# A nanobody against a Bacteroidales polymerase beta nucleotidyltransferase domain-containing protein

Target sequence: MVGNTSTRLGLTSRHQEIIDRIFSQYPHVEEAIVFGSRAKGNHKPGSDIDIAIKGSALTREDICSLAGAFEESLLPFFVDLLAYSSISNPELKAHIDRVGITIYKQ

Starting nanobody, numbered sequentially rather than by an antibody scheme: EVQLVESGGGLVQPGGSLRLSCAASGFTISYYRVSWVRQAPGKGLEWIGRIAYFPFAYYNPSLKSLVTISRDNSKNTLYLQMNSLRAEDTATYYCARTDVDDPDFKYWGQGTTVTVSS

Structure prediction before any mutation:
């Protein structure tokens, strides 16, 4: 399922493997949704990967730990994380709801 | 009206430290990605880093050990702390914002100039 999604987002299968491995270590992560320029298809080479994370038990500590794991990984992109339930910017929420692409789901 | 105003630039000796500020108005700074970018005289733009939705800072790997970016939401202000400054850090320093779905910087400050010289 997510293999074709990765290609649409400008990600290789190796990038997807790293993403999957990291998220799989966090059982509170139920779904990860890419948004921003990669989801819209107008990203530049080296653009960040913007990810909204869903999970009913997701904590701030989970997000912090995930950010650290991505920073220490071999991904050649910055990964910008946020909890979907914490979104206060209505423009951002509407964007994610409209164009977001699921890249990981338990 | 979206505005970004940088301040804190000036003359500093090699090895010195400096903190720059970027005051935002017309938008809530925590709602958007805001970056620090610099331009040395006669050179192209060099991205320094940013702080984004979750208050994690991301840095150009070549500058990571020299800079710290922070944000004060109550003052709607972004900061750039620079340490161990060298002559090659002489530049005009800008803060810049993207829209949510656009990789291009649409809003720029006028910049603040840092000169590192003995």
């Amino acid at each position: 399922m997510v293999g074709n999604t990765s290609t649409r987002l400008g990600l290789t299968s190796r990038h997807q493997e790293i993403i999957d491995r990291i998220f799989s270590q966090y059982p509170h992560v139920e779904e990860a949704i890419v948004f921003g320029s990669r989801a819209k298809g107008n990203h530049k080479p080296g653009s960040d990967i913007d990810i909204a994370i869903k999970g009913s038990a997701l904590t701030r500590e989970d997000i912090c730990s995930l950010a650290g794991a991505f920073e220490e990984s071999l991904l050649p992109f910055f990964v910008d994380l946020l909890a979907y339930s914490s979104i206060s910017n209505p423009e951002l929420k509407a964007h994610i709801d409209r164009v977001g692409i699921t890249i990981y789901k338990q | 009206e979206v505005q970004l105003v940088e301040s804190g630039g000036g003359l500093v000796q090699p090895g010195g430290s400096l903190r720059l500020s970027c005051a935002a108005s017309g938008f809530t700074i925590s709602y958007y990605r805001v970056s620090w970018v610099r331009q040395a005289p006669g050179k192209g733009l060099e991205w320094i880093g940013r702080i984004a939705y979750f208050p994690f800072a991301y840095y150009n790997p070549s500058l990571k050990s020299l800079v710290t970016i922070s944000r004060d939401n109550s003052k709607n202000t972004l900061y750039l702390q620079m340490n161990s400054l060298r002559a090659e850090d002489t530049a005009t320093y800008y803060c810049a914002r993207t829209d949510v779905d656009d990789p291009d910087f649409k809003y720029w400050g006028q910049g603040t100039t840092v000169t590192v010289s003995s």

All structures and outcomes here were predicted by computation, and none was tested experimentally.

## The CDR1 and CDR2 face

The Y32W+R33G+Y58K variant sharply reduced predicted binding relative to the starting design. Binder Tyr32 had hydrogen-bonded to target Glu91, Arg33 had formed salt bridges with target Asp48 and Asp50, and Tyr58 had lain against target Phe78 and Val79. The candidate could not be placed reliably, so lost charge pairing was only one possible cause.

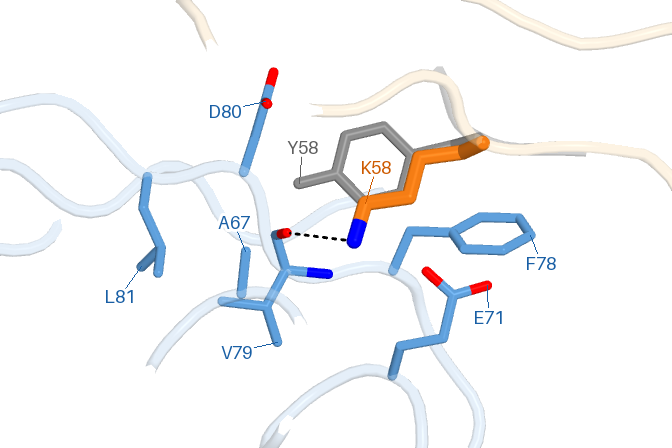
Y58K near target Phe78 and Val79, with the old side chain gray, the new one orange and target residues blue. Here and below, any dashes link polar atoms that lie close in one sampled model; the discussion ignores those that don't recur across predictions.

Evaluation of Y31A+F56Y+D102S gave a predicted gain, and this became the best design so far. Binder Phe56 had rested on target Cys64 and Ala67, whereas Tyr56 lay along Ala67, Gly68 and Glu71 of that helix and hydrogen-bonded to Glu71. The added hydroxyl plausibly helped, though it was not tested alone. Binder Ala31 kept target Asn89 but lost Ser88, Ser102 grazed the target, and Tyr53 gained a hydrogen bond to target Asp50.

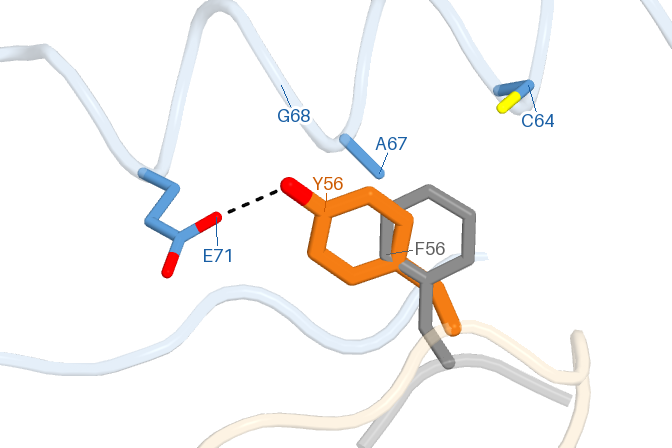
F56Y beside target Cys64, Ala67, Gly68 and Glu71.

A57P+T98N+V100I, applied to this design, yielded a tighter predicted binder and was carried forward. Binder positions 57 and 98 made no lasting target contact before or after. Ile100 kept the valine's contacts with target Leu92 and His95 but lost Phe35. The contacts did not explain the gain, although proline may have stiffened CDR2.

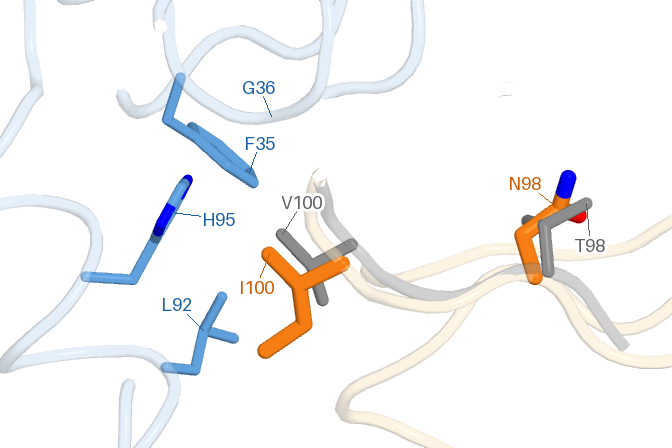
V100I and T98N with target Phe35, Leu92 and His95.

Against the target, Y56F+S102D was predicted to perform far worse than the best design so far. Binder Phe56 still touched target Glu71 but could not hydrogen-bond to it, while Asp102 restored a negative charge at the interface rim. Either reversion could have been responsible.

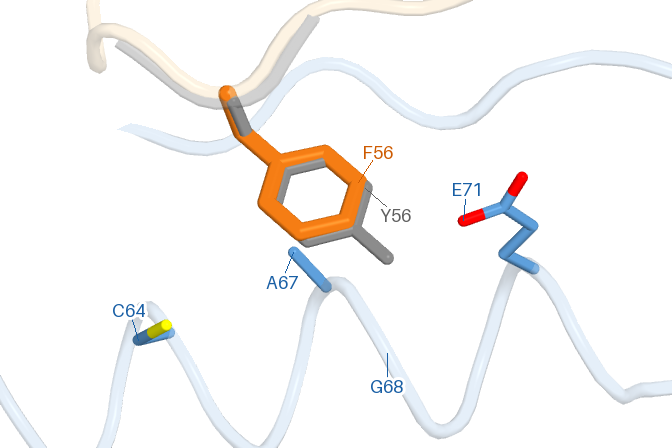
Y56F beside target Ala67, Gly68 and Glu71.

R33Y+Y53W+Y59N likely made a far poorer binder, and no dependable complex was modelled. Binder Arg33 had paired with target Asp48, Asp50 and Asp80, Tyr53 had fitted against target Phe35, Leu82 and Leu92, and Tyr59 had only brushed target Phe78. Removing a positive charge and adding bulk may both have been costly.

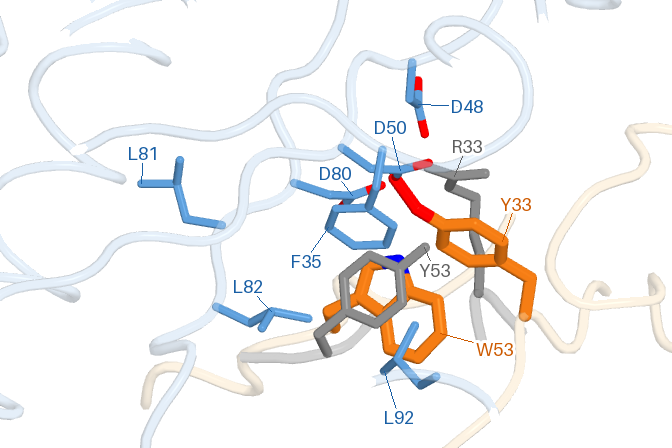
Y53W and R33Y with target Phe35, Asp48, Asp50 and Asp80.

## The rim at target Asn89 and Lys40

The A31S+F105P variant improved predicted binding and became the best design so far. Binder Ser31 kept the alanine's contact with target Asn89 and added a hydrogen bond, as suits a small hydroxyl beside an amide. Neither residue at binder position 105 steadily touched the target, so any contribution from proline was presumably indirect. Binder Tyr53 lost its hydrogen bond to target Asp50, suggesting that bond was dispensable.

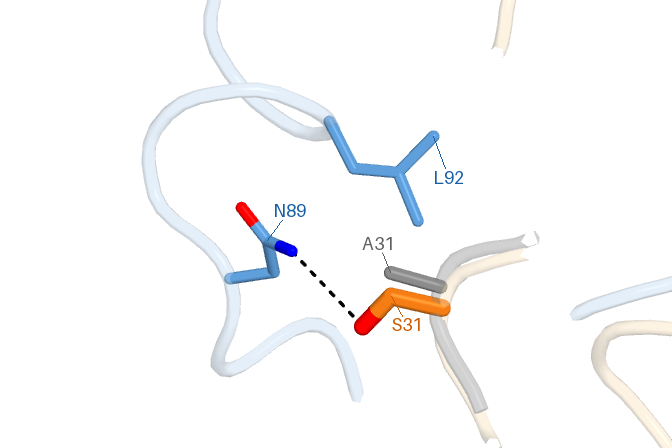
A31S near target Asn89 and Leu92.

For I100N+D101Y, the computed verdict was a loss. Binder Ile100 had covered target Glu91, Leu92 and His95, whereas Asn100 made a backbone hydrogen bond with target Ser37. Binder Tyr101 hydrogen-bonded to target His95 but gave up the salt bridge to Lys40. The new bonds apparently did not repay the lost packing and charge pairing.

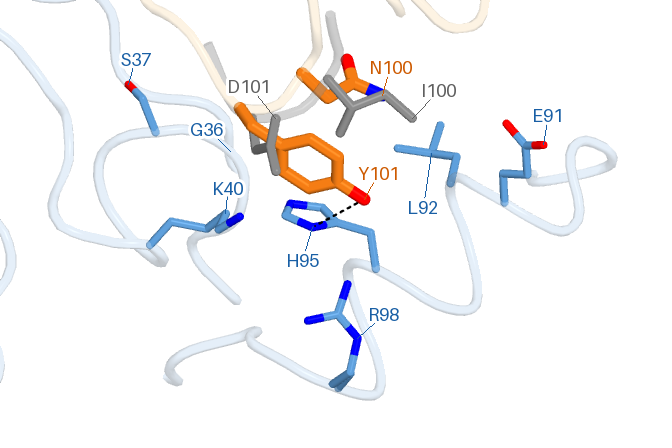
D101Y and I100N with target Ser37, Lys40, Leu92 and His95.

## The acidic patch and its surroundings

Applying R33N+Y58M+P103N yielded a much looser predicted binder with no reliable placement. The replacements removed the arginine facing the target's aspartates, the tyrosine bonded to the backbone of target Val79, and the proline resting on target Ser37 and Lys44. Their costs could not be separated.

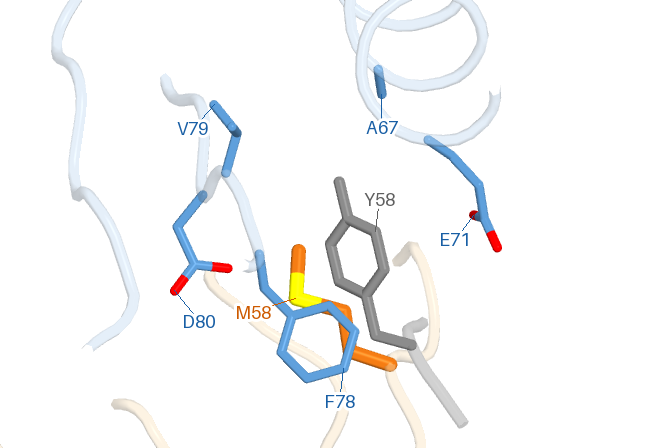
Y58M near target Glu71, Phe78 and Val79.

The R50Q+Y56P+D101Y candidate performed far worse in prediction than the best design so far, and its position on the target was uncertain. Binder Arg50 had paired with target Asp48 and Asp80, and binder Asp101 with target Lys40. Neutral side chains could not reproduce those salt bridges, nor could proline supply the hydroxyl for target Glu71.

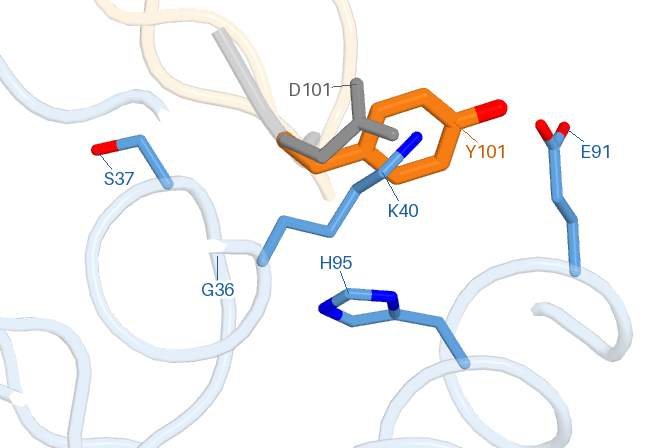
D101Y near target Ser37, Lys40 and His95.

With F54E+Y58M, the nanobody was expected to be a far poorer binder. Binder Phe54 had nestled against target Arg60, Ile63 and Cys64, with a backbone bond to Leu81. Glutamate kept Ile63 but shifted toward target Leu82 and Ala83, probably an awkwardly nonpolar setting for a charge. Binder Met58 retained only target Phe78, and the unchanged Tyr56 lost its hold on target Glu71.

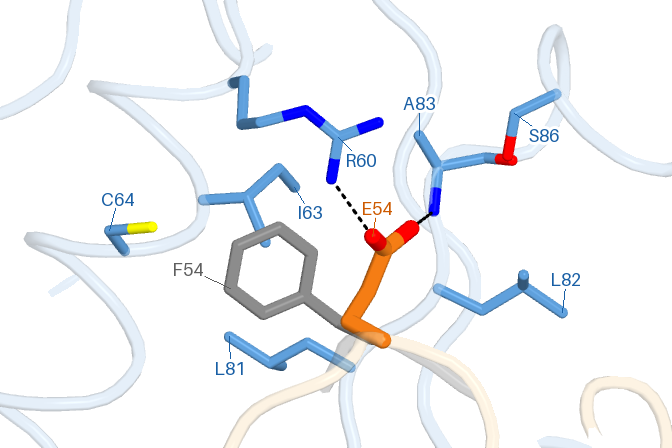
F54E among target Arg60, Ile63, Leu82 and Ala83.

The F54R+Y58V+D101Y variant greatly reduced predicted binding and gave no trustworthy complex. It stripped the aromatic rings facing target Ile63 and Phe78, along with the carboxylate facing Lys40. Arginine at binder position 54 might also have been repelled by target Arg60.

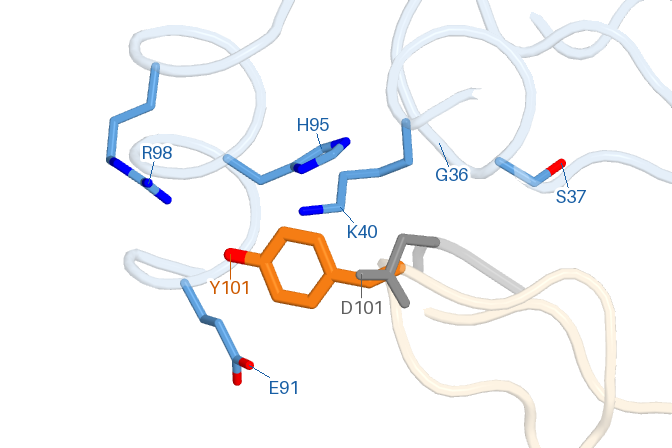
D101Y with target Lys40, Glu91, His95 and Arg98.

Evaluation of Y53T+D101N+D104Q returned a large predicted loss, without a credible binding arrangement. Binder Asp101 and Asp104 had formed salt bridges with target Lys40 and Lys44, and amides offered polarity without that charge. Threonine was also probably too short to fill the tyrosine's place against target Phe35 and Leu82.

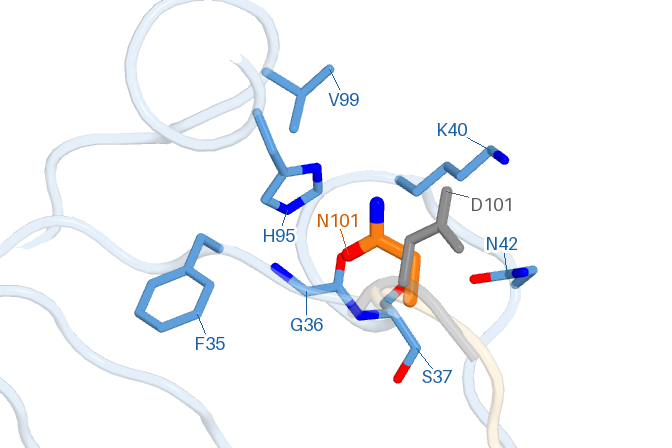
D101N, overlaid on the earlier design's pose, near target Lys40 and Asn42.

## The target helices and neighboring strands

Y56F+I100V+S102D, applied to the best design so far, yielded a much looser predicted binder. Binder Phe56 kept the tyrosine's packing but lacked its hydrogen bond to target Glu71. Val100 still met target Leu92 and His95, trading Glu91 for Phe35, and Asp102 skimmed target Ser37 as serine had. The modest packing changes again suggested the missing hydroxyl or the added charge as the cause.

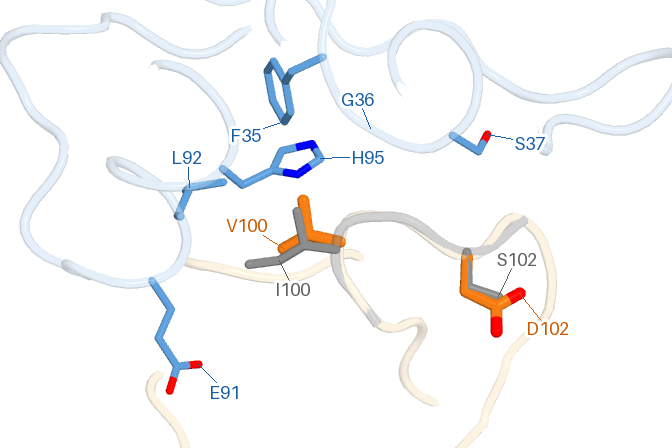
I100V and S102D with target Phe35, Ser37, Leu92 and His95.

Against the target, R33L+F54M+Y56W was computed to perform far worse. Binder Leu33 hardly reached target Asp48 and Asp80 and could form no salt bridges. Met54 retained only target Ile63, while Trp56 moved away from target Glu71 toward Ile63 and Cys64. Binder Ala52 and Tyr53 also lost target Asp80, suggesting a wider loosening.

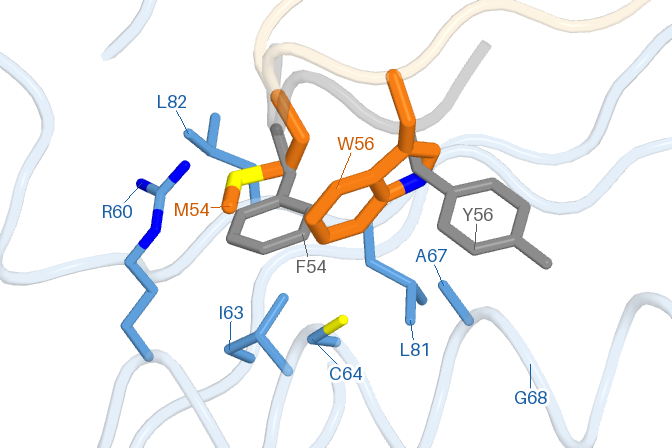
Y56W and F54M along target Arg60, Ile63, Cys64 and Ala67.

S31E+R50K was predicted to make a poorer binder than the best design so far. Binder Glu31 hydrogen-bonded to target Ser88 instead of Asn89. Lys50 kept the salt bridge to target Asp48 but lost Asp80 and Phe78, and binder Arg33 also lost Asp80. Arginine's broad guanidinium group may have spanned the aspartates better than lysine's amine, though the glutamate could have shared the blame.

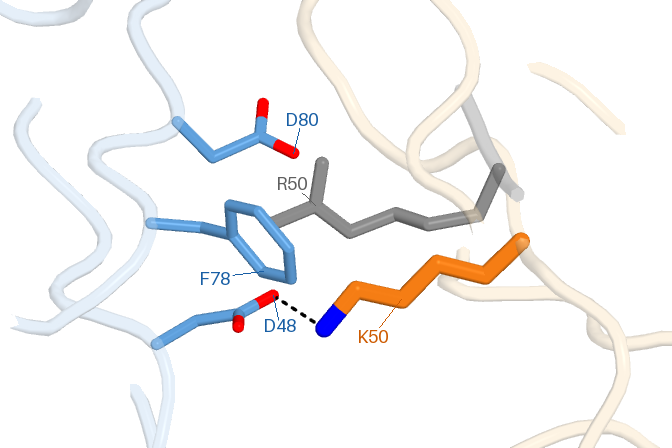
R50K with target Asp48, Phe78 and Asp80.

The effect of Y56F+P57A+S102D was a steep drop in modelled binding. Binder Phe56 lost target Gly68 and the hydrogen bond to Glu71, Ala57 stayed clear of the target, and Asp102 remained peripheral. Every candidate combining Y56F with S102D had fared much worse, but none separated them.

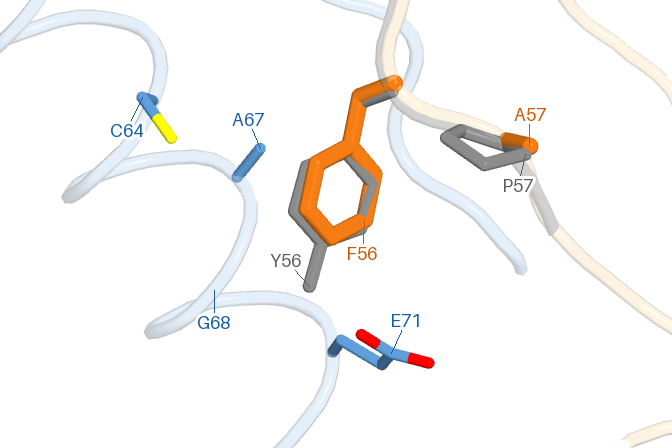
Y56F and P57A near target Ala67, Gly68 and Glu71.

For S31A+Y32Q+F54I, the predicted verdict was a large loss. Binder Ala31 gave up the hydrogen bond to target Asn89, and Gln32 did not keep the tyrosine's bond to target Glu91. Ile54 touched target Ile63 and Leu81 but no longer Arg60 or Cys64, so hydrophobicity alone may not have substituted for the ring.

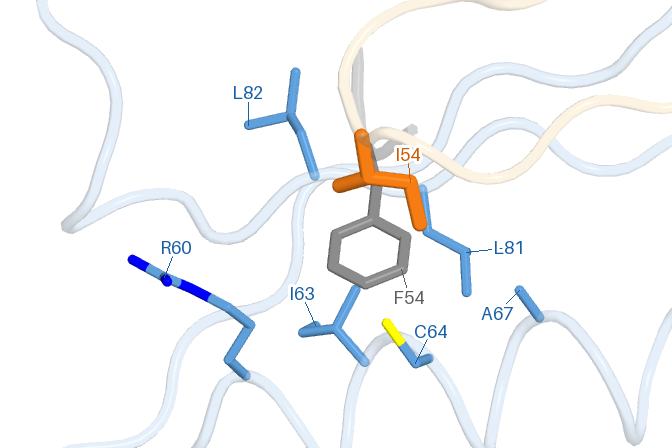
F54I among target Arg60, Ile63, Cys64 and Leu81.

Applying S31Y+Y56I yielded a looser predicted binder. Binder Tyr31 hydrogen-bonded with target Ser88 and Asn89, but Ile56 reached only target Cys64, abandoning Ala67, Gly68 and Glu71. Binder Tyr53 lost target Asp50 and Asp80, and Phe54 lost its backbone bond to target Leu81. The CDR2 losses apparently outweighed any benefit in CDR1.

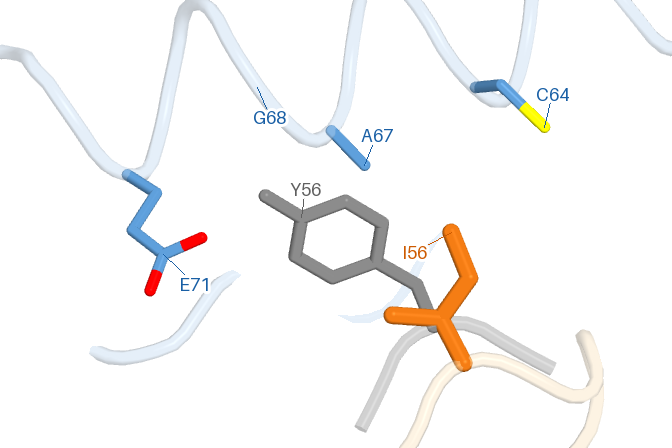
Y56I beside target Cys64, Ala67, Gly68 and Glu71.

## The whole interface

The best design overall carried Y31S+F56Y+A57P+T98N+V100I+D102S+F105P. It was predicted to bind far better than the starting nanobody, with moderate confidence in the modelled interface.

Final sequence: EVQLVESGGGLVQPGGSLRLSCAASGFTISSYRVSWVRQAPGKGLEWIGRIAYFPYPYYNPSLKSLVTISRDNSKNTLYLQMNSLRAEDTATYYCARNDIDSPDPKYWGQGTTVTVSS

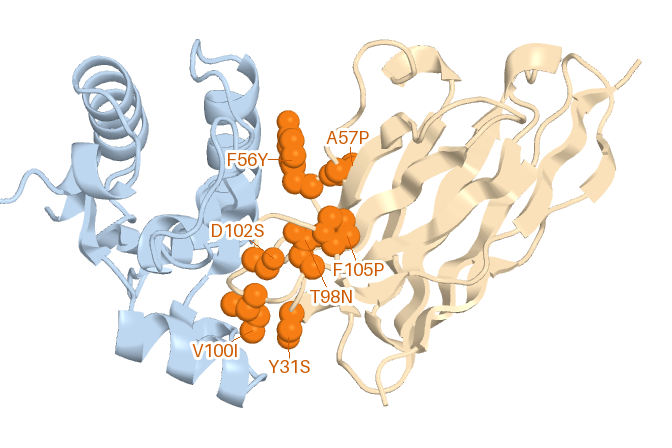
The final complex, with the target pale blue, the binder pale orange and side chains differing from the start as orange spheres.

The predictions favored matching the target's charges: binder arginines at 33 and 50 for target Asp48, Asp50 and Asp80, and binder aspartates at 101 and 104 for target Lys40 and Lys44. They also favored an aromatic CDR2, with Tyr53 against target Phe35 and Leu82, Phe54 against target Ile63, Tyr56 bonded to target Glu71, and Tyr58 along target Phe78 and Val79. Around this core, they favored hydroxyls at binder positions 31 and 32 for target Asn89 and Glu91, a hydrophobic residue at 100 for target Leu92, and serine at 102.

Because replacements always came in groups, these preferences remained inferences. The changes to avoid, as far as the predictions showed, were neutralizing the paired charges, exchanging binder Arg50 for lysine, removing or enlarging the CDR2 rings, and combining Phe56 with Asp102 in the binder.